# Reviewing an antibody Fv against a Streptomyces carboxymuconolactone decarboxylase family protein

The binder covers a mixed surface on this Streptomyces carboxymuconolactone decarboxylase family protein: a short charged helix, the proline-rich loop after it, and another helix bearing aspartate and leucine side chains.

Target: MRLPYPRPEDHPEPLKEVPPLNLFRAFGNAPAYTGGLIDLGLVGLGKLVLTPRQRELLILDTATSTGSAYVTQAHVPFGQAVGITGEQASFIRQREPLPGPFLPEEAALLAVGRELLQSATCTGEAIQRAHLLCGARAVTETLILVGYYRLVCGFANALDVEPDGKSTHMLPYAS

Starting Fv: VH: EVQLVQSGAEVKKPGASVKVSCKASGYTFTDSVIHWVRQAPGQGLEWMGRINANNGGTNYAQKFQGRVTMTRDTSISTAYMELSRLRSDDTAVYYCARGWPKYWGQGTLVTVSS VL: QSVLTQPPSVSEAPRQRVTISCSGSSSDPGGYILHWYQQLPGKAPKLLIYYGDERAAGVSDRFSGSKSGTSASLAISGLQSEDEADYYCAAYEWLIRTAVFGGGTKLTVL

Backbone model:
């Protein structure tokens, strides 16, 4: 990593209550942000109308768009656990044009995410189609989730955050 | 230096309540999570719950749910643990602690006897 | 809720090495934040090892932790009479913000 991780004695309190993932440790160099960034990431673990599969599609597409090895490596197993097939993962990895091998609602949400990442906005057409198929809550959550993971991917890329070891097996979907 | 100073020993009858205080110094109190742990005589450590000193959010061990209440007063850097409907098997030393926890109070003996 | 199992007691001769095990009954070991504590008679617990294998500041390098699969171990080398204590593993279930202690292991140095 391009900065030192904080020493354990220097960890802010929110970091002490979560697994010491390298991303979270790196957030720990900015103690005022650490708790908020961790909590925002954890919102997706069971409080959204986006399904776990929809979240993982969006996360993997965002990570591929930004070239984040850290997020991609962490989320490939999560994607497998929610039924993302090898064909679907390859489509995302190769940056193929939508709709691809996805359900209409999945392709609509991915389109919103891709436009946001490419243009820092979305067309009215993309928003309206996703709204029609998935509802306003799902579209709103998509915009937030993609924005959050764009931040995380950029952060991880900028600092060359190292891949996590066995802690990547702590998936909420692996019940 | 970080210090957690607890209120003194208490003797209670079955059915009563007890409230133990834990005053913090040497750090910013609202930057902490306070854990409460008890130990009955000759027994092991038993985690009771935690409170976020900043927002007051609590999580309790299932065994104590409905009998324990954890609060704090940020103006005096003090956390509290209240245990109600006391039984003789609640006789224990009660600790507050923070930082994994790394820093422990001195303990408060609560004796419940008829 | 998780249960942590430790042997009730272990003993070993001075200058030897002892290992204290800790195993979970229902959780992936990667899903826990695991710590080890030493408790001397009449004293509050002392943090020895956090995150399963990282030694706390001021703790002798005779103490080490390891984790594998569903279990964790505390090792104490070069045993001294001052090491006679109770040893606890603790797990913090971070998703539900709850914790549990193991039953404790009494170490005797014979």
């Amino acid at each position: 990593m391009r900065l030192p991780y904080p020493r354990p004695e220097d960890h802010p309190e929110p970091l002490k209550e979560v697994p010491p993932l390298n991303l979270f440790r790196a957030f720990g160099n900015a103690p005022a942000y650490t708790g908020g960034l961790i909590d925002l990431g954890l919102v997706g673990l069971g409080k959204l109308v986006l399904t776990p599969r929809q979240r993982e599609l969006l996360i993997l597409d965002t990570a591929t768009s930004t070239g984040s090895a850290y997020v991609t490596q962490a989320h490939v197993p999560f994607g497998q656990a929610v039924g993302i097939t090898g064909e679907q993962a390859s489509f995302i990895r190769q940056r193929e044009p939508l709709p691809g091998p996805f359900l209409p609602e999945e392709a609509a949400l991915l389109a919103v995410g891709r436009e946001l990442l490419q243009s820092a906005t979305c067309t009215g057409e993309a928003i309206q189609r996703a709204h029609l198929l998935c509802g306003a809550r799902a579209v709103t959550e998509t915009l937030i989730l993609v924005g959050y993971y764009r931040l995380v991917c950029g952060f991880a890329n900028a600092l060359d955050v190292e891949p996590d070891g066995k802690s990547t097996h702590m998936l909420p979907y692996a019940s | 230096e970080v210090q957690l100073v607890q209120s003194g020993a208490e003797v209670k009858k079955p059915g009563a309540s007890v409230k133990v205080s834990c005053k913090a110094s040497g750090y910013t109190f609202t930057d902490s999570v306070i854990h409460w742990v008890r130990q009955a005589p000759g027994q092991g450590l038993e985690w009771m719950g935690r409170i976020n000193a900043n927002n007051g959010g609590t999580n309790y061990a299932q065994k104590f749910q409905g009998r324990v209440t954890m609060t704090r007063d940020t103006s005096i850097s003090t956390a509290y643990m209240e245990l109600s409907r006391l039984r003789s098997d609640d006789t224990a030393v009660y600790y507050c602690a923070r930082g994994w926890p790394k820093y422990w109070g001195q303990g408060t003996l609560v004796t419940v006897s008829s | 809720q998780s249960v942590l199992t430790q042997p009730p007691s272990v003993s070993e001769a001075p200058r030897q090495r002892v290992t204290i095990s800790c195993s979970g009954s229902s959780s992936d070991p990667g899903g826990y934040i695991l710590h080890w504590y030493q408790q001397l008679p009449g004293k509050a617990p002392k943090l020895l090892i956090y995150y399963g294998d990282e030694r706390a500041a001021g703790v002798s390098d005779r103490f080490s932790g390891s984790k594998s699969g569903t279990s964790a171990s505390l090792a104490i080398s070069g045993l001294q009479s001052e090491d006679e204590a109770d040893y606890y593993c603790a797990a913090y279930e971070w998703l539900i913000r709850t914790a549990v202690f193991g039953g404790g292991t009494k170490l005797t140095v014979l």

All structures, and all gains and losses described here, are computed estimates rather than measurements. Binder residues carry H: or L: for the heavy or light chain, target residues have no prefix, and numbering is sequential along each chain.

Initially, salt bridges join H:Arg98 to Glu13, H:Arg50 to Glu17 and L:Arg97 to Asp39. L:Ile33, L:Tyr51 and L:Trp94 cover the nonpolar stretch from Val18 to Pro20.

## H:V33N/H:G99W/L:W94Q

With these substitutions, the modelled interface deteriorates sharply. In the starting design, H:Val33 rests against Glu17, H:Gly99 grazes Glu13 and Lys16, and L:Trp94 covers Val18, Pro19 and Leu42. The candidate cannot be placed reliably, so lost nonpolar cover and crowding at H:99 are only possible causes. The starting design remains the incumbent.

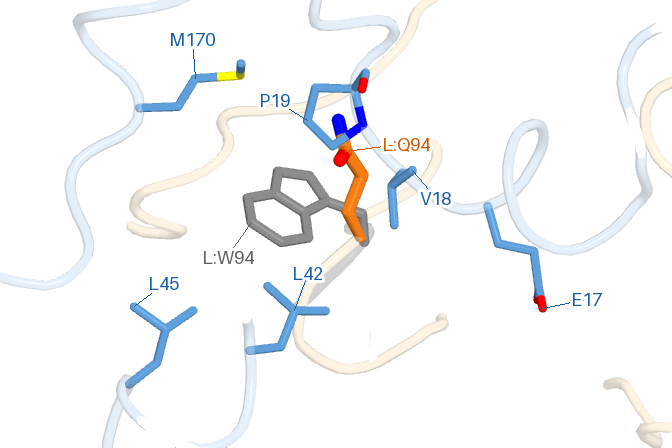
L:W94Q overlaid on the earlier pose near Val18, Pro19 and Leu42, with the old side chain gray, the new one orange and target residues blue. The close-ups each come from a single predicted structure, whose polar contacts are dashed; the description keeps to bonds found in a majority of the models.

## H:R98G/L:Y92F/L:R97Y

This candidate is expected to be a much weaker binder. It removes the arginines paired with Glu13 and Asp39, along with the L:Tyr92 hydroxyl that hydrogen-bonds to Glu17. No dependable binding geometry emerges, plausibly because these carboxylates lose partners together.

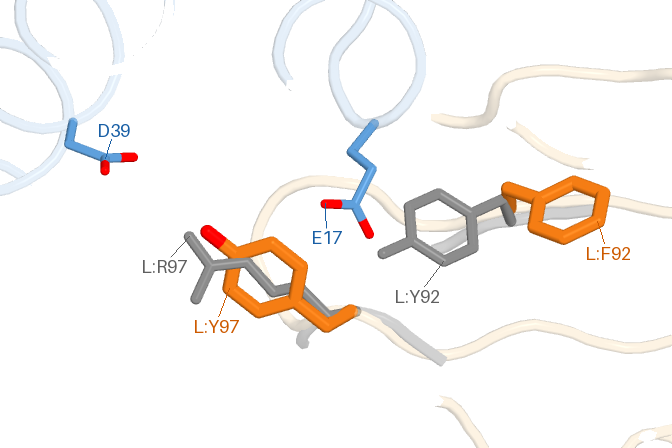
L:R97Y/L:Y92F overlaid on the earlier pose, with Glu17 and Asp39.

## H:G99T/L:L95I

The modelled interface improves with H:G99T/L:L95I, and this candidate becomes the incumbent. Where glycine offered little, H:Thr99 hydrogen-bonds to Glu13 and lies against both Glu13 and Lys16, a good use of a compact side chain with a hydroxyl and a methyl. L:Ile95 meets Leu45 more closely than leucine did.

The binder also shifts. L:Tyr51 gains a hydrogen bond to the Val18 backbone, the L:Gly30 backbone bonds to His169, and L:Lys67 meets Met170. Contact with Pro8 is lost, and H:Trp100 eases away from Lys16. Neither substitution can take sole credit.

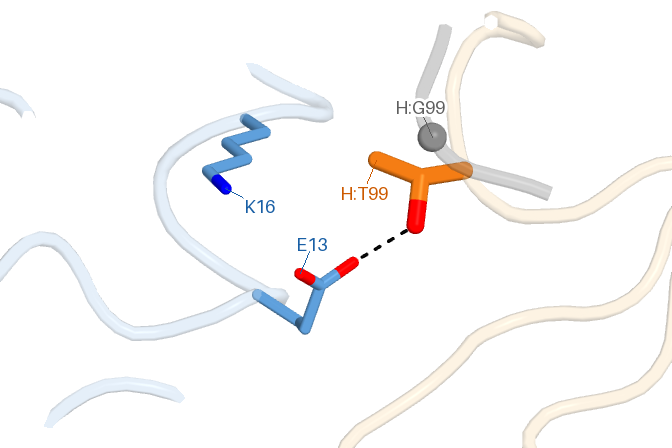
H:G99T beside Glu13 and Lys16, with the old binder overlaid on the new pose.

## H:R98Y/H:T99Y/L:Y51L/L:R97M

A far weaker binder is predicted from this combination. The charges facing Glu13 and Asp39 disappear, a bulky ring replaces H:Thr99, and leucine cannot reproduce the hydrogen bond from L:Tyr51 to Val18. Any of these could matter, and the candidate's placement is too uncertain to read new contacts.

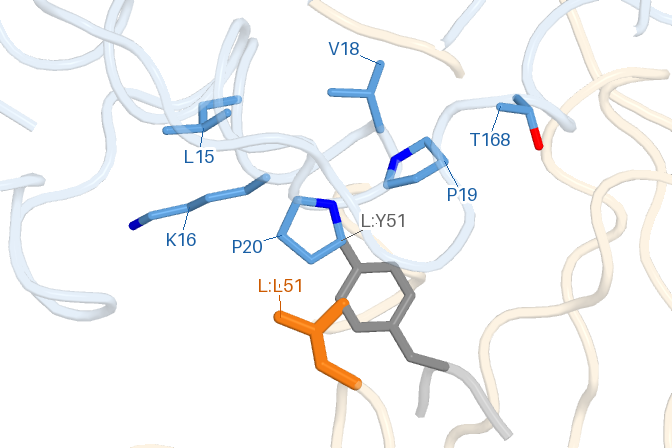
L:Y51L near Val18, Pro19 and Pro20.

## H:S32K/L:G31L/L:W94T/L:R97L

Here the modelled interface deteriorates severely, leaving no trustworthy pose. Threonine is probably too small to replace L:Trp94 across Val18, Pro19, Phe24 and Leu42, and leucine cannot form a salt bridge with Asp39. The other substitutions add bulk where small residues skim Glu13 and the Met170 loop.

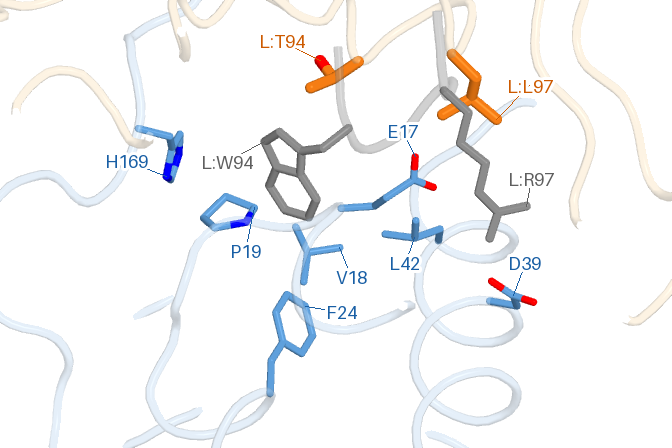
L:W94T/L:R97L overlaid on the earlier pose, near Val18, Phe24, Asp39 and Leu42.

## H:R98K/L:S26P/L:G31E/L:Y32V

These substitutions are expected to give a weaker binder. H:Lys98 keeps the salt bridge to Glu13, and in a shifted pose H:Trp100 gains contact with Lys16. However, L:Pro26 gives up Pro172, L:Val32 loses the tyrosine's backbone hydrogen bond and packing with Met170, and L:Glu31 only brushes that methionine. The His169 bond also goes, so release of this target loop may explain the decline.

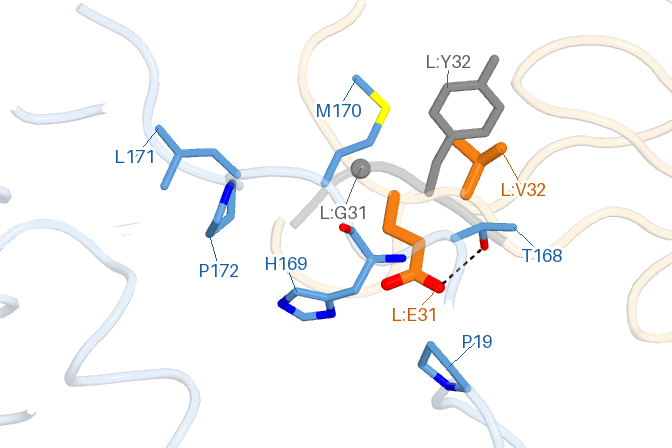
L:G31E/L:Y32V beside His169, Met170 and Pro172.

## L:Y32R/L:I33L

The modelled interface deteriorates with L:Y32R/L:I33L. L:Leu33 adds Glu17 to the contacts isoleucine made with Val18 and Pro19, and L:Ile95 reaches Pro172. But L:Arg32 lets go of Met170, and other light-chain contacts with His169, Met170 and Tyr173 vanish. These losses appear to outweigh the added packing.

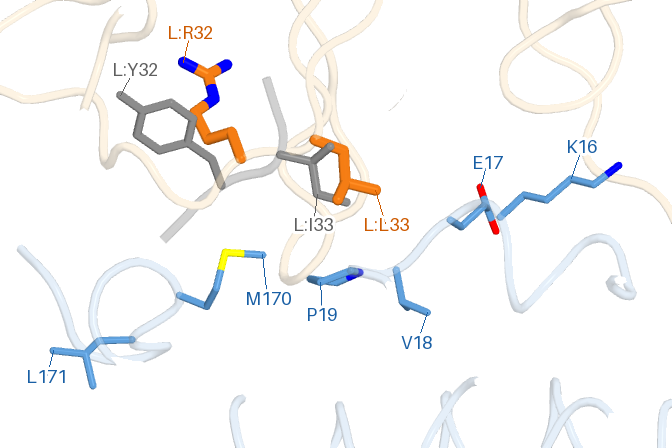
L:I33L/L:Y32R with Glu17, Val18, Pro19 and Met170.

## H:T99E/L:W94M/L:I95L/L:R97M

This candidate is predicted to bind much more weakly and has no reliable placement. Glutamate at H:99 would put a negative charge beside Glu13, where threonine makes a hydrogen bond. The methionines supply neither the broad ring of L:Trp94 nor the charge facing Asp39, while L:95 reverts to the leucine that scarcely reached Leu45.

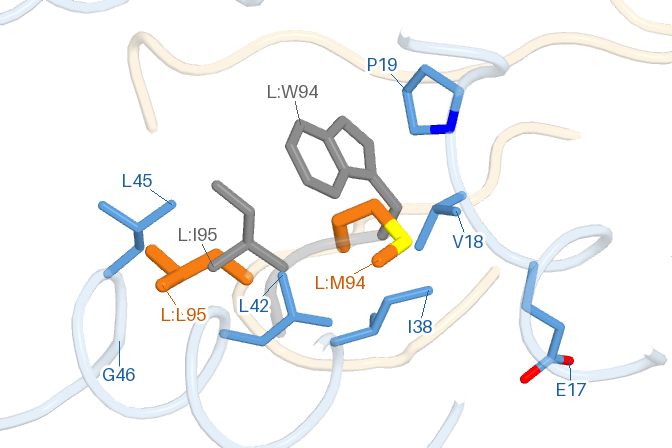
L:W94M/L:I95L overlaid on the earlier pose, near Val18, Pro19, Leu42 and Leu45.

## H:T99R/L:G30M/L:Y51V/L:R97H

The modelled interface deteriorates greatly with this set, and the new contacts cannot be assigned. Valine lacks the reach and hydroxyl that L:Tyr51 uses at Pro20 and Val18, and mostly neutral histidine is a poor replacement for arginine at Asp39. Long side chains at H:99 and L:30 may also disturb the bonds to Glu13 and His169.

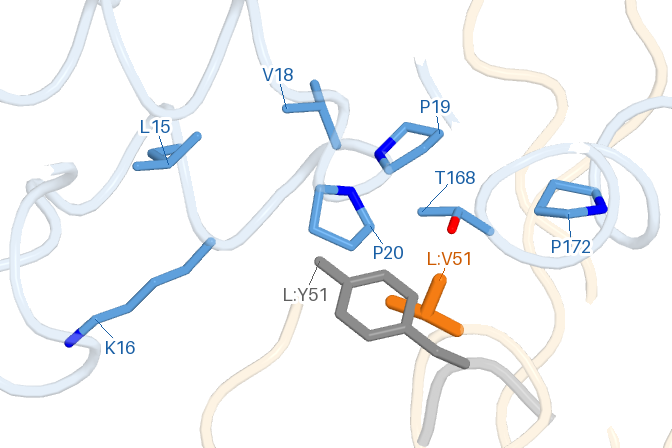
L:Y51V near Val18, Pro19 and Pro20.

## H:W100R/L:I33L/L:E93D

This candidate is expected to be a stronger binder and takes over as incumbent. H:Arg100 lies along Lys16, which tryptophan only skimmed; despite their like charges, both have long aliphatic stems suited to packing. L:Leu33 again adds Glu17, while L:93 has no lasting target contact before or after.

The L:Gly30 bond to His169 and the L:Tyr32 contacts with Met170 are lost, so they are evidently dispensable here and may not fully explain the earlier declines. L:I33L now appears in both a gain and a loss, leaving its own contribution unresolved.

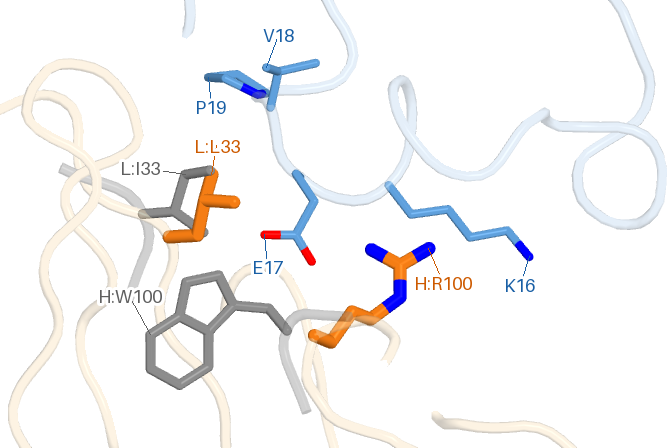
L:I33L/H:W100R with Lys16, Glu17, Val18 and Pro19.

## H:V33A/H:G57I/L:P29L/L:G31S

The modelled interface improves with these substitutions, and all are carried forward. Their own contacts explain little: H:Ala33 retreats from Glu17, H:Ile57 stays off the target, L:Leu29 loses a faint touch on Ala174, and L:Ser31 just reaches Leu171.

The benefit may be indirect. H:Ser32 now hydrogen-bonds to Glu13, H:Arg100 bonds to the Lys16 backbone, and L:Arg97 pairs with Glu17 as well as Asp39.

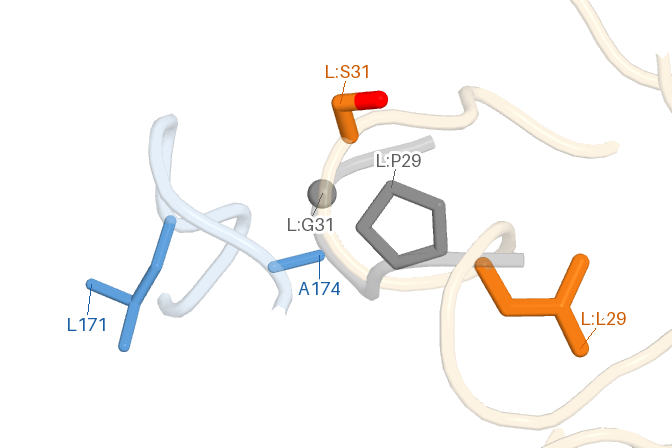
L:G31S/L:P29L with Leu171 and Ala174.

## L:S27T/L:R97S

A weaker binder is expected from L:S27T/L:R97S. Neither residue at L:27 engages the target, which points to the arginine as the likelier cause. Short, neutral L:Ser97 forfeits the salt bridges to Glu17 and Asp39. The hydrogen bonds from H:Ser32 to Glu13 and from L:Tyr92 to Glu17 also disappear, suggesting that the arginine steadies the wider polar network.

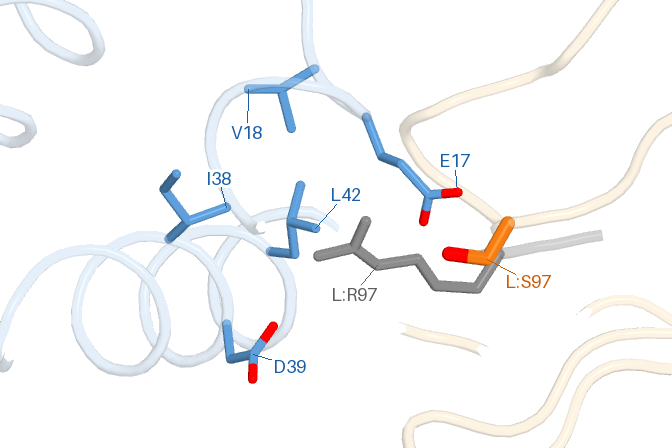
L:R97S near Glu17, Asp39 and Leu42.

## H:N52K/H:P101M/L:G30D

With this combination, the modelled interface deteriorates. H:Lys52 forms a salt bridge with Asp39, which asparagine hardly reached, and L:Tyr51 bonds to the Lys16 backbone. Yet L:Arg97 loses Glu17, perhaps because another positive charge near Asp39 displaces it. H:Met101 stays clear of the target, and L:Asp30 merely grazes His169. A new salt bridge need not bring a net gain.

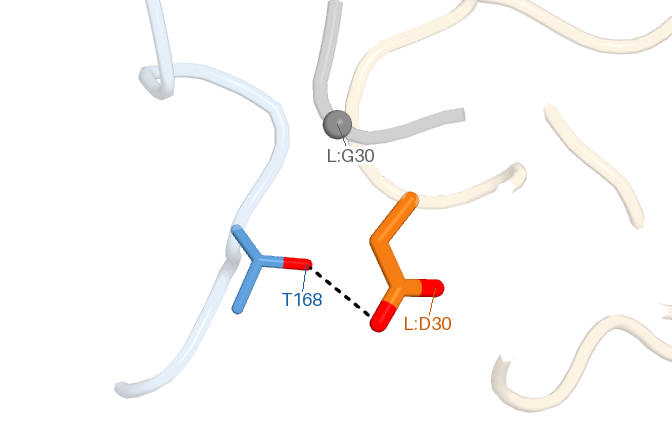
L:G30D near Thr168, with the old binder overlaid on the new pose.

## H:D31K/L:L33F/L:Y51I

Predicted binding is far weaker for this candidate, which finds no convincing pose. Phenylalanine may be too bulky where L:Leu33 fits against Glu17, Val18 and Pro19, and isoleucine cannot make the tyrosine's hydrogen bond to Val18. Lysine at H:31 looks complementary to neighboring Glu13, but any benefit is hidden in this combination.

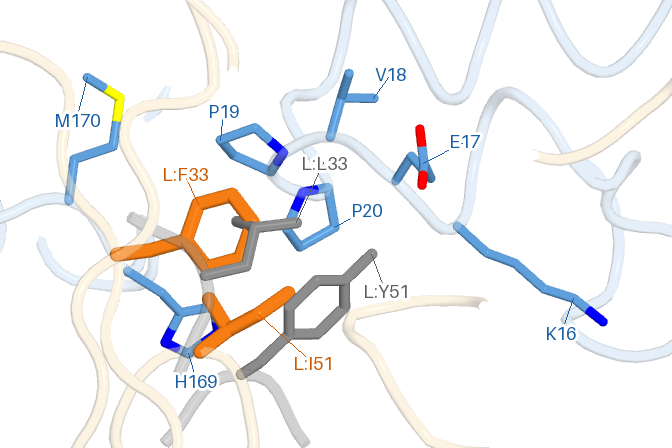
L:L33F/L:Y51I with Glu17, Val18, Pro19 and Pro20.

## H:S32Q/H:R50T/L:L33N/L:Y51R

The modelled interface deteriorates steeply under these substitutions, and the incumbent stands. They remove the H:Arg50 salt bridge to Glu17, lengthen the side chain bonded to Glu13, and put strongly polar groups against the nonpolar Val18 to Pro20 stretch. Without a credible pose, each remains only a possible cause.

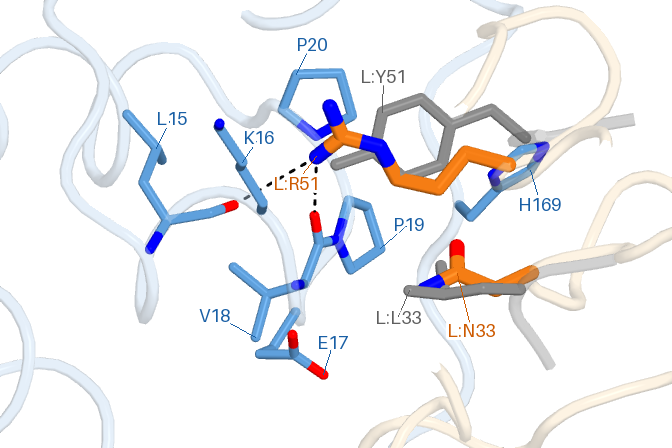
L:Y51R/L:L33N with Glu17, Val18, Pro19 and Pro20.

## The resulting design

The best design combines H:V33A/H:G57I/H:G99T/H:W100R with L:P29L/L:G31S/L:I33L/L:E93D/L:L95I. It is expected to be a much stronger binder than the starting Fv, and its interface is predicted with confidence.

Final Fv: VH: EVQLVQSGAEVKKPGASVKVSCKASGYTFTDSAIHWVRQAPGQGLEWMGRINANNGITNYAQKFQGRVTMTRDTSISTAYMELSRLRSDDTAVYYCARTRPKYWGQGTLVTVSS VL: QSVLTQPPSVSEAPRQRVTISCSGSSSDLGSYLLHWYQQLPGKAPKLLIYYGDERAAGVSDRFSGSKSGTSASLAISGLQSEDEADYYCAAYDWIIRTAVFGGGTKLTVL

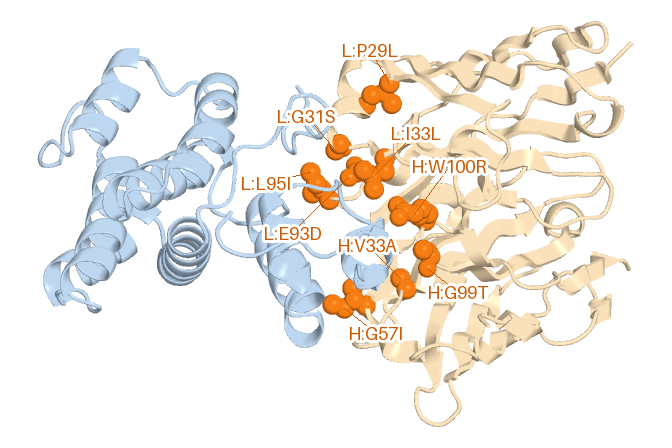
The final complex, with the target pale blue, the binder pale orange and side chains that differ from the start as orange spheres.

## What this target wants from a binder

The predictions favor positive charges and hydrogen-bond donors around the target's carboxylates. Glu13 takes H:Arg98 and the small hydroxyl side chains of H:Ser32 and H:Thr99. Glu17 takes H:Arg50, H:His35 and L:Tyr92, while L:Arg97 spans Glu17 and Asp39. Alongside them, the long side chain of H:Arg100 follows Lys16 and bonds to its backbone.

On the nonpolar surface, they favor a broad aromatic ring at L:94 over Val18, Pro19, Phe24 and Leu42. Tyrosine suits L:51, where it covers Pro20 and bonds to the Val18 backbone. Branched aliphatic residues suit L:33 and L:95, the latter ending up against Pro172.

The predictions argue against replacing L:Arg97, L:Trp94, L:Tyr51 or H:Arg98, putting bulky or charged residues at H:99, or adding another positive charge beside Asp39. Every candidate with such a change is modelled as weaker, although each carries other substitutions too, so these preferences remain inferences.